The binder covers an exposed β-strand, the loops beside it and the end of a nearby helix on a target from Orbaceae, the virus tail fiber assembly protein lambda gpK. All structures and binding outcomes here are computed, and none is measured.

The target: MKYYKDENNQVYVYEDDLPEFGSYTEIEAINEAGETAIEKIYPDFTVKEGLIAITEDEANSILNPPKSDEDIQAEIVARNTAIQSALTKESNTAISILQDAFDLDMQEEDDEERLKAWKKYRILLSRVDLTIDSAEWPKKPS

The starting minibinder: SAEELLAFYRRESRLVSEEAAPLPGGRTRTEYLFENRRQRALITVFRRPRGRPLVEIRQMPPR

Modelled complex:
């Protein structure tokens, strides 16, 4: 396969034997006067006009650009933020249910301990360092 | 071959559109747009009365 790009950094791929734009071959032919003459034979299809030849590695870099350190860091923070948000939302639901039980005098024997554990868990979630790949998540209450 | 290439893209991607147009001299041009989560590919197949089909692959990022 041979690779090209246009001015918009779109990648074009062709089979190796496809002729370049504007290519032709010359053959000897007999003209109307019976003399040997040179005739140009143009291919039916060629590489598209105006493309810039590139290597396979350059094509791969255009299609799959390397991530910068800033991009990698942003992905870490985004992933950890999503995890924190989901766990905090779950903890809010658990706490809300336990608080409703206390409000209505429907609490069970261990519910005070459970409520304290969930509140502590929520506090620890808020303190997780979201900027590191190996973020340490507190253990979810049972 | 063109058939093998199209079979590969049908396995790996969703065919979004297929548009064919006639060309002079009994030739045809068919454009296949394939899309998956990572990229889009526009495959153009040039068919002629004699010889194997010729293929252009244009690779683009997803929308």
């Amino acid at each position: 396969m041979k690779y090209y790009k246009d001015e918009n950094n779109q990648v074009y791929v062709y089979e190796d034997d496809l002729p370049e734009f504007g290519s032709y071959t010359e053959i000897e032919a007999i003209n109307e006067a019976g003399e040997t003459a040179i005739e140009k034979i143009y291919p039916d299809f060629t590489v598209k006009e105006g493309l810039i030849a590139i290597t396979e590695d350059e094509a791969n870099s255009i299609l799959n650009p390397p991530k910068s350190d800033e991009d990698i860091q942003a992905e870490i923070v985004a992933r950890n933020t999503a995890i924190q948000s989901a766990l905090t939302k779950e903890s809010n639901t658990a706490i809300s249910i336990l608080q409703d039980a206390f409000d209505l005098d429907m609490q069970e024997e261990d519910d005070e301990e459970r409520l304290k554990a969930w509140k502590k868990y929520r506090i620890l979630l808020s303190r997780v360092d979201l900027t590191i790949d190996s973020a340490e998540w507190p253990k979810k209450p049972s | 071959s063109a058939e093998e290439l199209l079979a590969f893209y049908r396995r790996e991607s969703r065919l979004v559109s297929e548009e064919a147009a006639p060309l002079p001299g009994g030739r045809t041009r068919t454009e296949y747009l394939f899309e998956n989560r990572r990229q889009r590919a526009l495959i153009t197949v040039f068919r002629r009365p004699r010889g194997r089909p010729l293929v252009e692959i244009r690779q683009m990022p997803p929308r």

At the start, the binder's fourth strand pairs with the target's strand at Val11 and Val13. Other binder side chains meet the target's Tyr12, Tyr14, Phe45 and Leu63. Each design changes the parent sequence, meaning the best one so far, and is compared with it.

## Position 59

What does Gln59→Ile do in the binder's fourth strand? Predicted affinity rises, and this becomes the parent sequence. Both residues make a backbone hydrogen bond with target Val11 and rest against target Leu63, so the contacts alone do not explain the gain. Isoleucine probably helps because it favors strands and offers leucine a nonpolar neighbor.

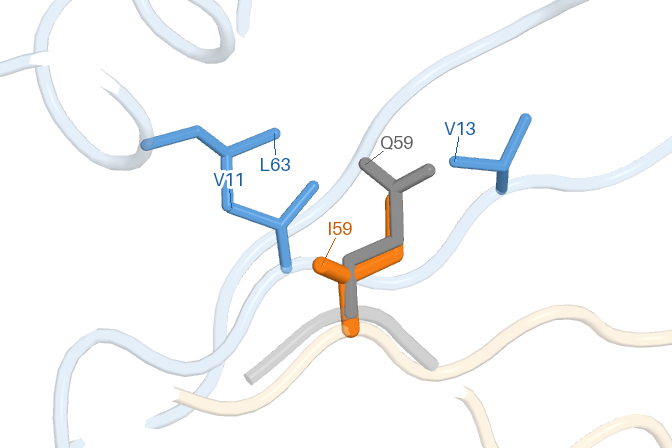
Gln59→Ile near target Val11, Val13 and Leu63, with the old side chain gray, the new one orange and target residues blue. Each close-up shows one of several predicted models, with close polar atoms joined by dashes; only those that persist from model to model count as bonds in the text.

## Positions 39 and 60

How does the binder fare with Gln39→Arg in the third strand and Met60→Gln in a loop? It comes out ahead in the prediction, and both changes are kept. Gln39 had no lasting contact, whereas the longer arginine lies against target Leu63 and hydrogen-bonds to its backbone and to Asn64. Position 60 gives up target Gln10 and only grazes Leu63, while binder Arg58 and Pro61 settle against Gln10. Arginine looks the likelier contributor, though neither change is tested alone.

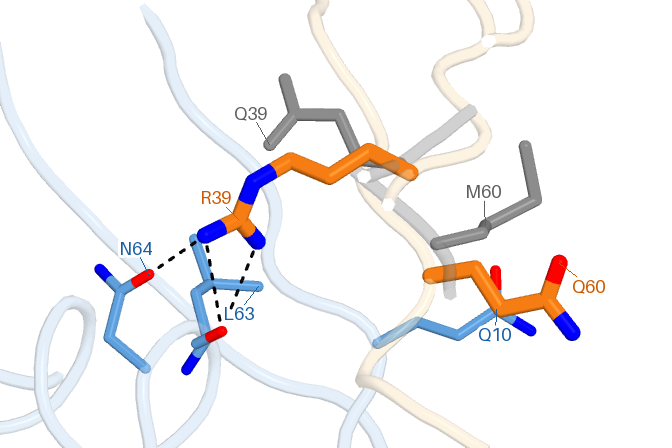
Gln39→Arg and Met60→Gln with target Gln10, Leu63 and Asn64.

## Positions 17 and 46

What follows from Ser17→Glu in the first strand and Phe46→Leu in the third? Predicted affinity holds about level, so the parent sequence stays. Position 17 remains off the interface, and leucine takes over the nonpolar contact with target Phe45. Binder Leu23, Arg27 and Arg48 lose that ring, while Glu56 gains it and Arg38 hydrogen-bonds to target Asn64.

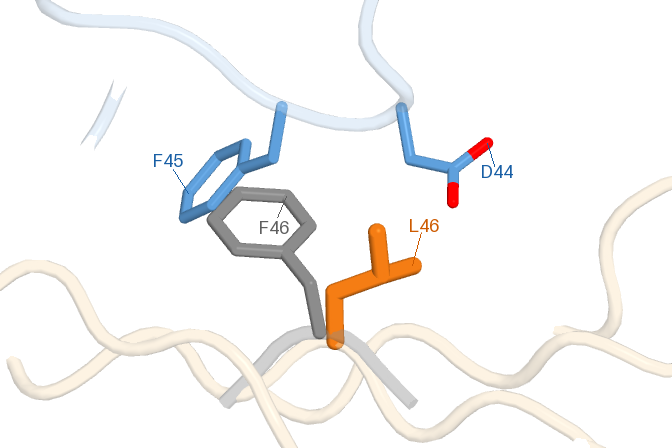
Phe46→Leu with target Asp44 and Phe45.

## Positions 48, 56 and 58

Suppose loop change Arg48→Gly accompanies Glu56→Pro and Arg58→Trp in the fourth strand: what then? Predicted affinity falls sharply, and the binder cannot be placed reliably. In the parent sequence, Arg48 touches target Phe45, Glu56 hydrogen-bonds to Tyr14, and Arg58 to Gln10. None of the new side chains is likely to reproduce these interactions, and proline may also distort the strand.

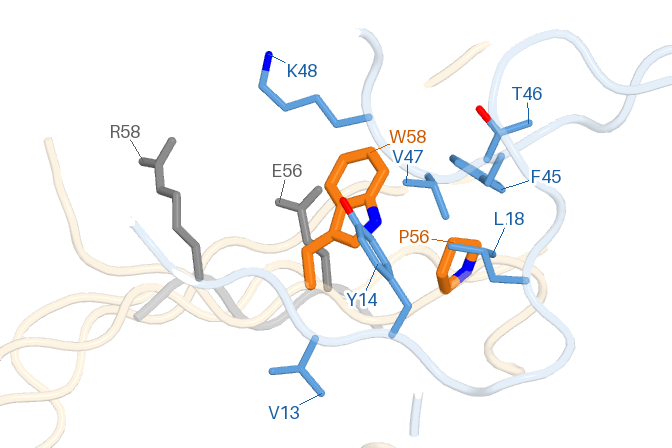
Glu56→Pro and Arg58→Trp, laid onto the earlier pose, near target Val13, Tyr14, Leu18 and Phe45.

## Positions 39, 46 and 59

Where do Arg39→Gln, Phe46→Ile and Ile59→Gln lead? This design is expected to be a much weaker binder. Gln39 only brushes target Leu63 and lacks arginine's hydrogen bonds. Gln59 keeps the strand pairing, and Ile46 still meets target Phe45, though binder Leu23, Arg27 and Arg48 leave it. Undoing changes from both earlier gains plausibly explains the loss, but Ile46 may contribute.

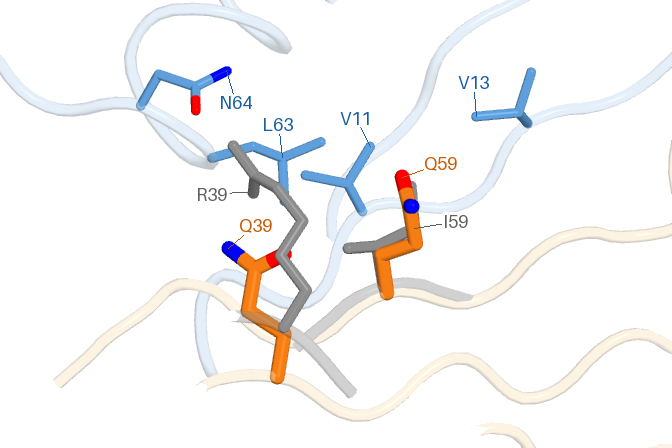
Ile59→Gln and Arg39→Gln with target Val11, Val13, Leu63 and Asn64.

## Positions 56 and 62

What comes of Glu56→Asp together with Pro62→Leu in the terminal loop? The result is a large predicted loss, with no dependable binding position. Aspartate keeps the charge but is a carbon shorter, perhaps too short to lie along target Tyr12 and hydrogen-bond to Tyr14. The proline that sat against target Leu63 and Pro65 is also gone, so the cause is uncertain.

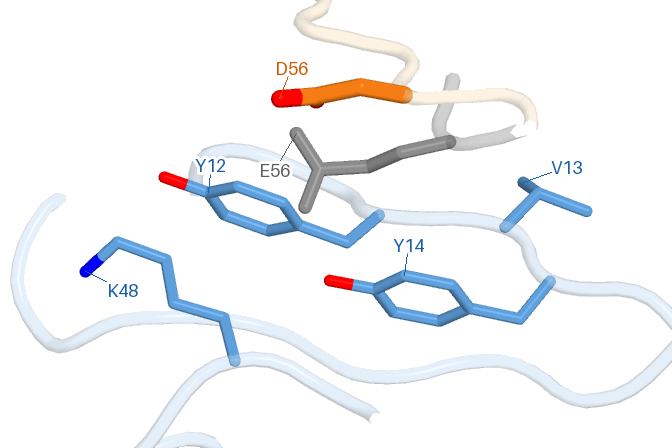
Glu56→Asp with target Tyr12, Val13, Tyr14 and Lys48.

## Positions 56 and 58

How do Glu56→Trp and Arg58→His compare with the parent sequence? Predicted affinity decreases, and the binder docks differently. Trp56 exchanges the target's tyrosines for Met1, Val13 and Glu15. His58 leaves target Gln10 and Tyr12 to hydrogen-bond with Glu15 and Asp16. Rings may suit the original site less well than long, flexible polar side chains.

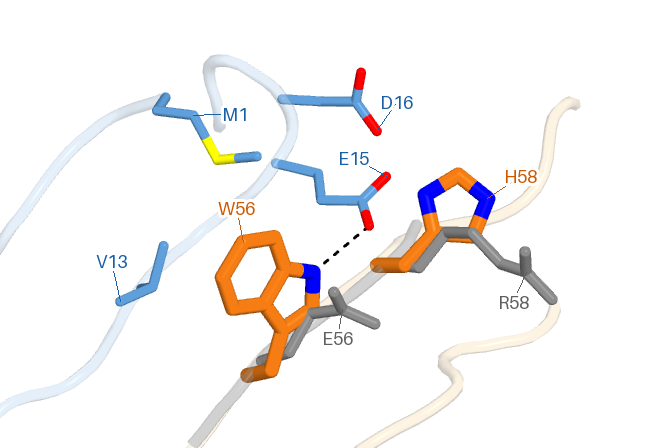
Glu56→Trp and Arg58→His, with the old binder laid onto the new pose, near target Met1, Val13, Glu15 and Asp16.

## Position 17

What does Ser17→Glu do by itself? Predicted affinity is essentially unchanged, and serine stays. Neither side chain holds a contact with the target, so the added charge apparently has nothing there to attract or repel.

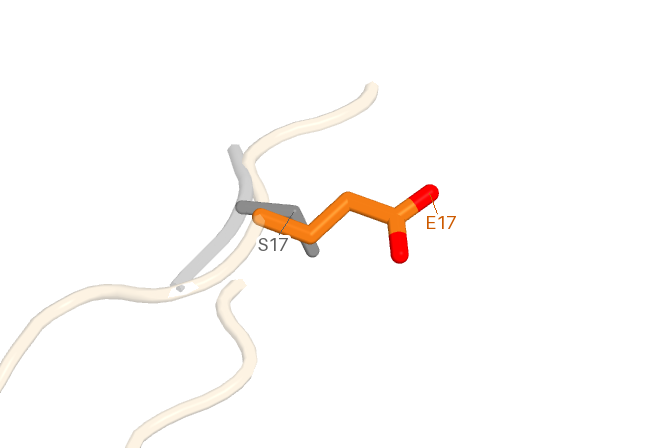
Ser17→Glu, with no target residue close enough to be drawn.

## Position 46

And what about Phe46→Leu alone? It finishes roughly even in the prediction and is not kept. Leucine still meets target Phe45, suggesting that this contact needs no aromatic partner. Binder Glu56 gains the ring as Leu23 and Arg27 lose it, and Arg39 no longer nestles against target Leu63.

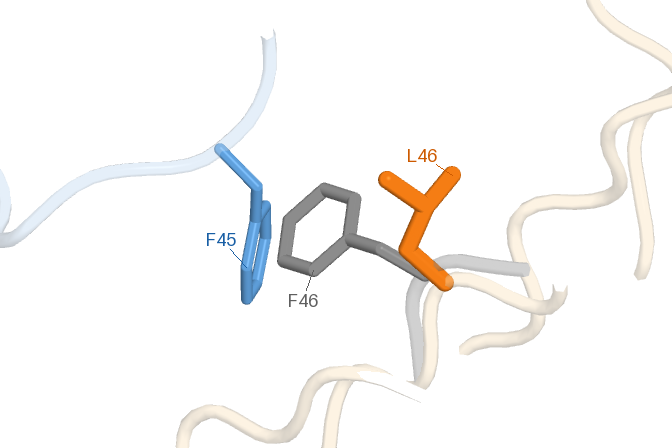
Phe46→Leu beside target Phe45.

## Positions 39 and 56

What is the effect of Arg39→Tyr with Glu56→Lys? The design comes out behind in the prediction and adopts another pose. Tyr39 lies on target Phe45, away from Leu63 and Asn64, while Lys56 merely skims target Val13 and Glu15. Losing the hydrogen bonds that both old residues made probably destabilizes the original arrangement.

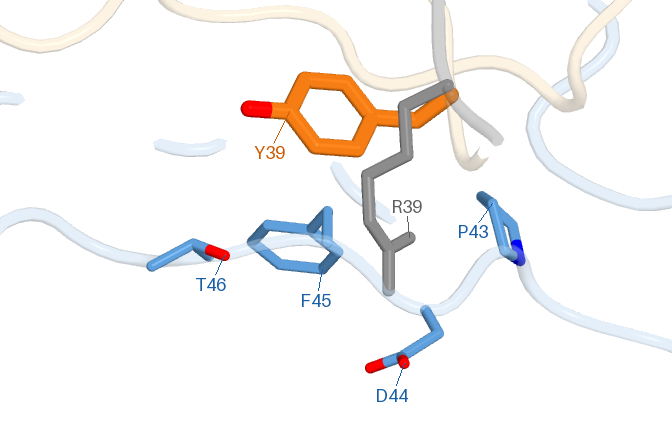
Arg39→Tyr, with the old binder laid onto the new pose, near target Pro43, Asp44, Phe45 and Thr46.

## Positions 39, 52 and 56

How do Arg39→His, loop change Arg52→Glu and Glu56→Asn play out? Predicted affinity falls steeply, and no trustworthy complex emerges. Arg52 formed salt bridges with target Glu15 and Asp17, which glutamate would be expected to repel. His39 and Asn56 are shorter than the residues they replace and may miss their hydrogen-bond partners. These effects cannot be separated here.

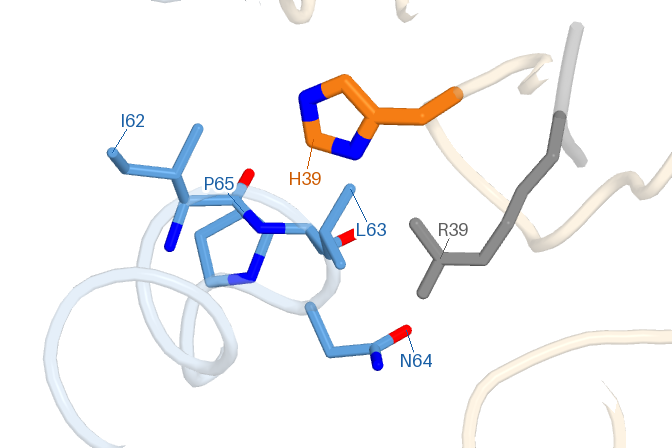
Arg39→His with target Ile62, Leu63, Asn64 and Pro65.

## Positions 56 and 59

What happens when Glu56→Asp is paired with Ile59→Leu? A far weaker binder is expected, and its placement is uncertain. Leucine remains nonpolar but favors strands less than isoleucine, which could matter opposite target Val11. Both designs containing Asp56 fare badly, casting suspicion on its short reach toward target Tyr14 without isolating it.

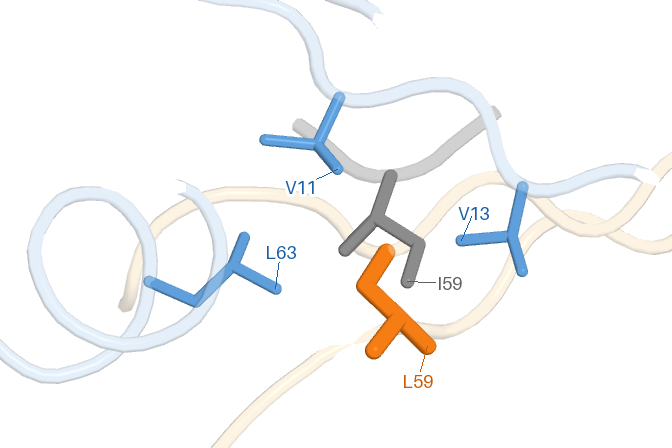
Ile59→Leu with target Val11, Val13 and Leu63.

## Positions 46, 56 and 62

Where do Phe46→Tyr, Glu56→Val and Pro62→Leu leave the binder? Predicted affinity stays about the same, and the parent sequence is retained. The pose differs: Tyr46 and Leu62 lose their hold on the target, and Val56 rests against target Glu15. These contacts do not explain the tie. Glu56 can evidently be replaced without a predicted loss, though here in another binding arrangement.

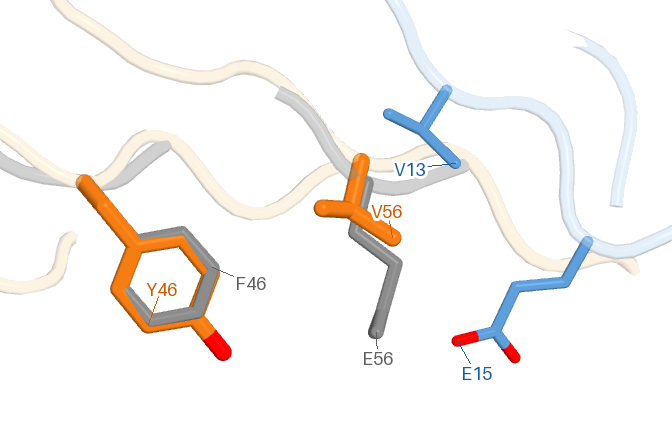
Glu56→Val and Phe46→Tyr, with the old binder laid onto the new pose, near target Val13 and Glu15.

## Position 57

What does Ile57→Ser do within the fourth strand? The prediction hardly moves, and isoleucine stays. Serine loses the side-chain contact with target Val13 but preserves the backbone hydrogen bond to it. This position seems to work mainly through its backbone.

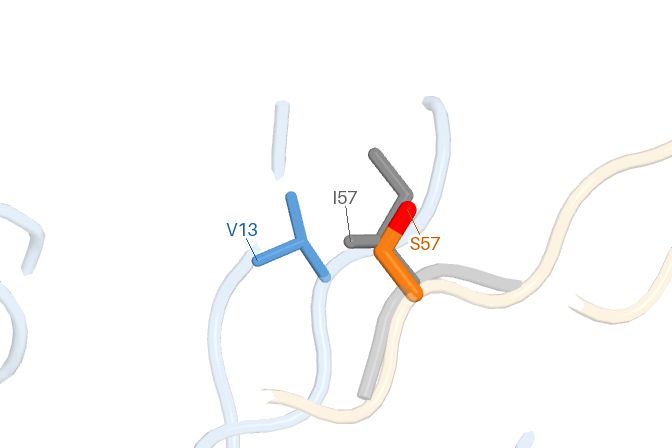
Ile57→Ser beside target Val13.

## Positions 58 and 59

How does the binder respond to Arg58→His and Ile59→Asn? Predicted affinity decreases greatly, leaving no credible pose. Histidine may not span target Tyr12 and Gln10 as arginine does. Asparagine is polar and a poor strand former, so it probably suits neither target Leu63 nor the pairing with Val11.

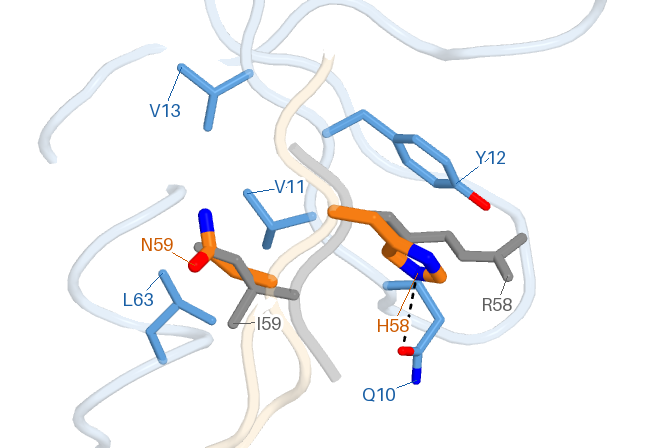
Arg58→His and Ile59→Asn with target Gln10, Val11, Tyr12, Val13 and Leu63.

## Positions 13, 46 and 54

What results from loop change Ser13→Ala, Phe46→Leu and, in the fourth strand, Leu54→Ala? There is a predicted gain, and all three enter the parent sequence. Position 13 stays clear of the target. Ala54 lets go of target Leu18 but keeps Phe45, and Leu46 touches both Asp44 and Phe45. Binder Thr44 and Glu56 join the ring as Leu23 and Arg27 leave it, and Arg48 gains a salt bridge to target Asp44. Smaller side chains may let this target loop settle better. Since Phe46→Leu alone was neutral, the gain probably needs at least one of the alanines.

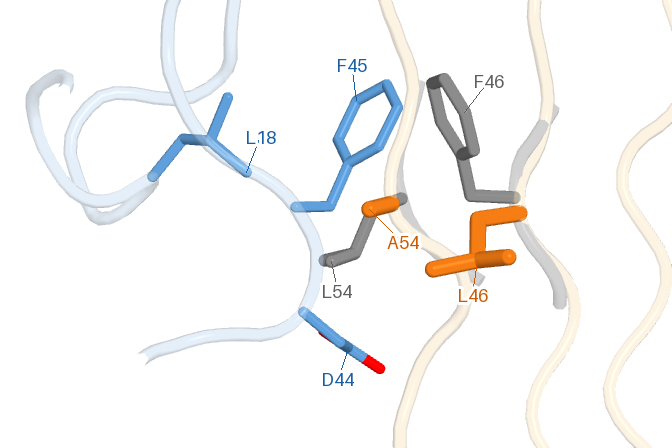
Leu54→Ala and Phe46→Leu with target Leu18, Asp44 and Phe45.

## Position 46 again

What does Leu46→Gln do in this setting? Predicted affinity is much as before, so leucine remains. Glutamine still lies against target Phe45 and trades leucine's contact with Asp44 for a hydrogen bond to its backbone, apparently an even exchange.

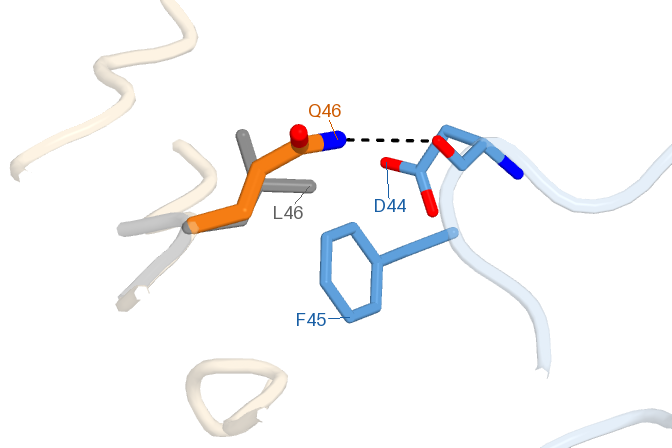
Leu46→Gln with target Asp44 and Phe45.

## What the target wants

The best design carries Ser13→Ala, Gln39→Arg, Phe46→Leu, Leu54→Ala, Gln59→Ile and Met60→Gln. Its interface is modelled with confidence, and it is expected to be a much stronger binder than the start.

Its sequence: SAEELLAFYRREARLVSEEAAPLPGGRTRTEYLFENRRRRALITVLRRPRGRPAVEIRIQPPR

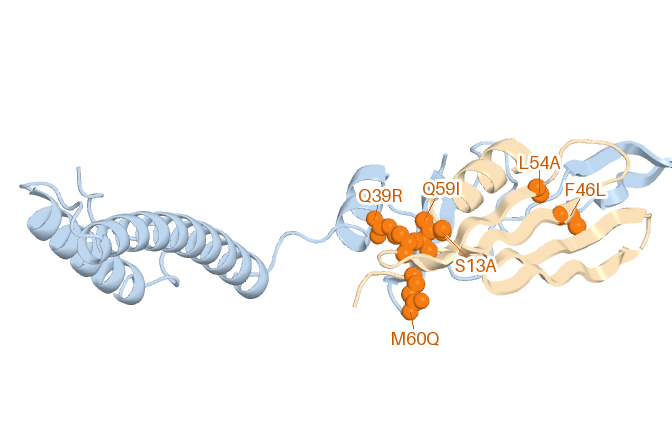
The final complex, with the target pale blue, the binder pale orange and side chains that differ from the start as orange spheres.

The predictions favor a binder strand whose positions 57 and 59 pair with target Val13 and Val11. Position 57 tolerates serine, while 59 does best with nonpolar, strand-forming isoleucine beside target Leu63. Long polar side chains suit the neighboring positions in this pose: Glu56 for target Tyr12 and Tyr14, and Arg58 for Gln10 and Tyr12.

On one flank, the predictions favor Arg39 reaching target Leu63 and Asn64, with binder Pro61 and Pro62 making further contacts nearby. On the other, they favor modest side chains around target Phe45, namely Thr44, Ala54 and leucine or glutamine at 46. Binder Arg27 and Arg48 supply positive charge for target Asp44.

The predictions argue against glutamine at 59. With less certainty, because the changes came in groups, they also disfavor replacing Arg39 or Arg58, putting aspartate, asparagine or proline at 56, and placing an acid at 52 near the target's Glu15 and Asp17.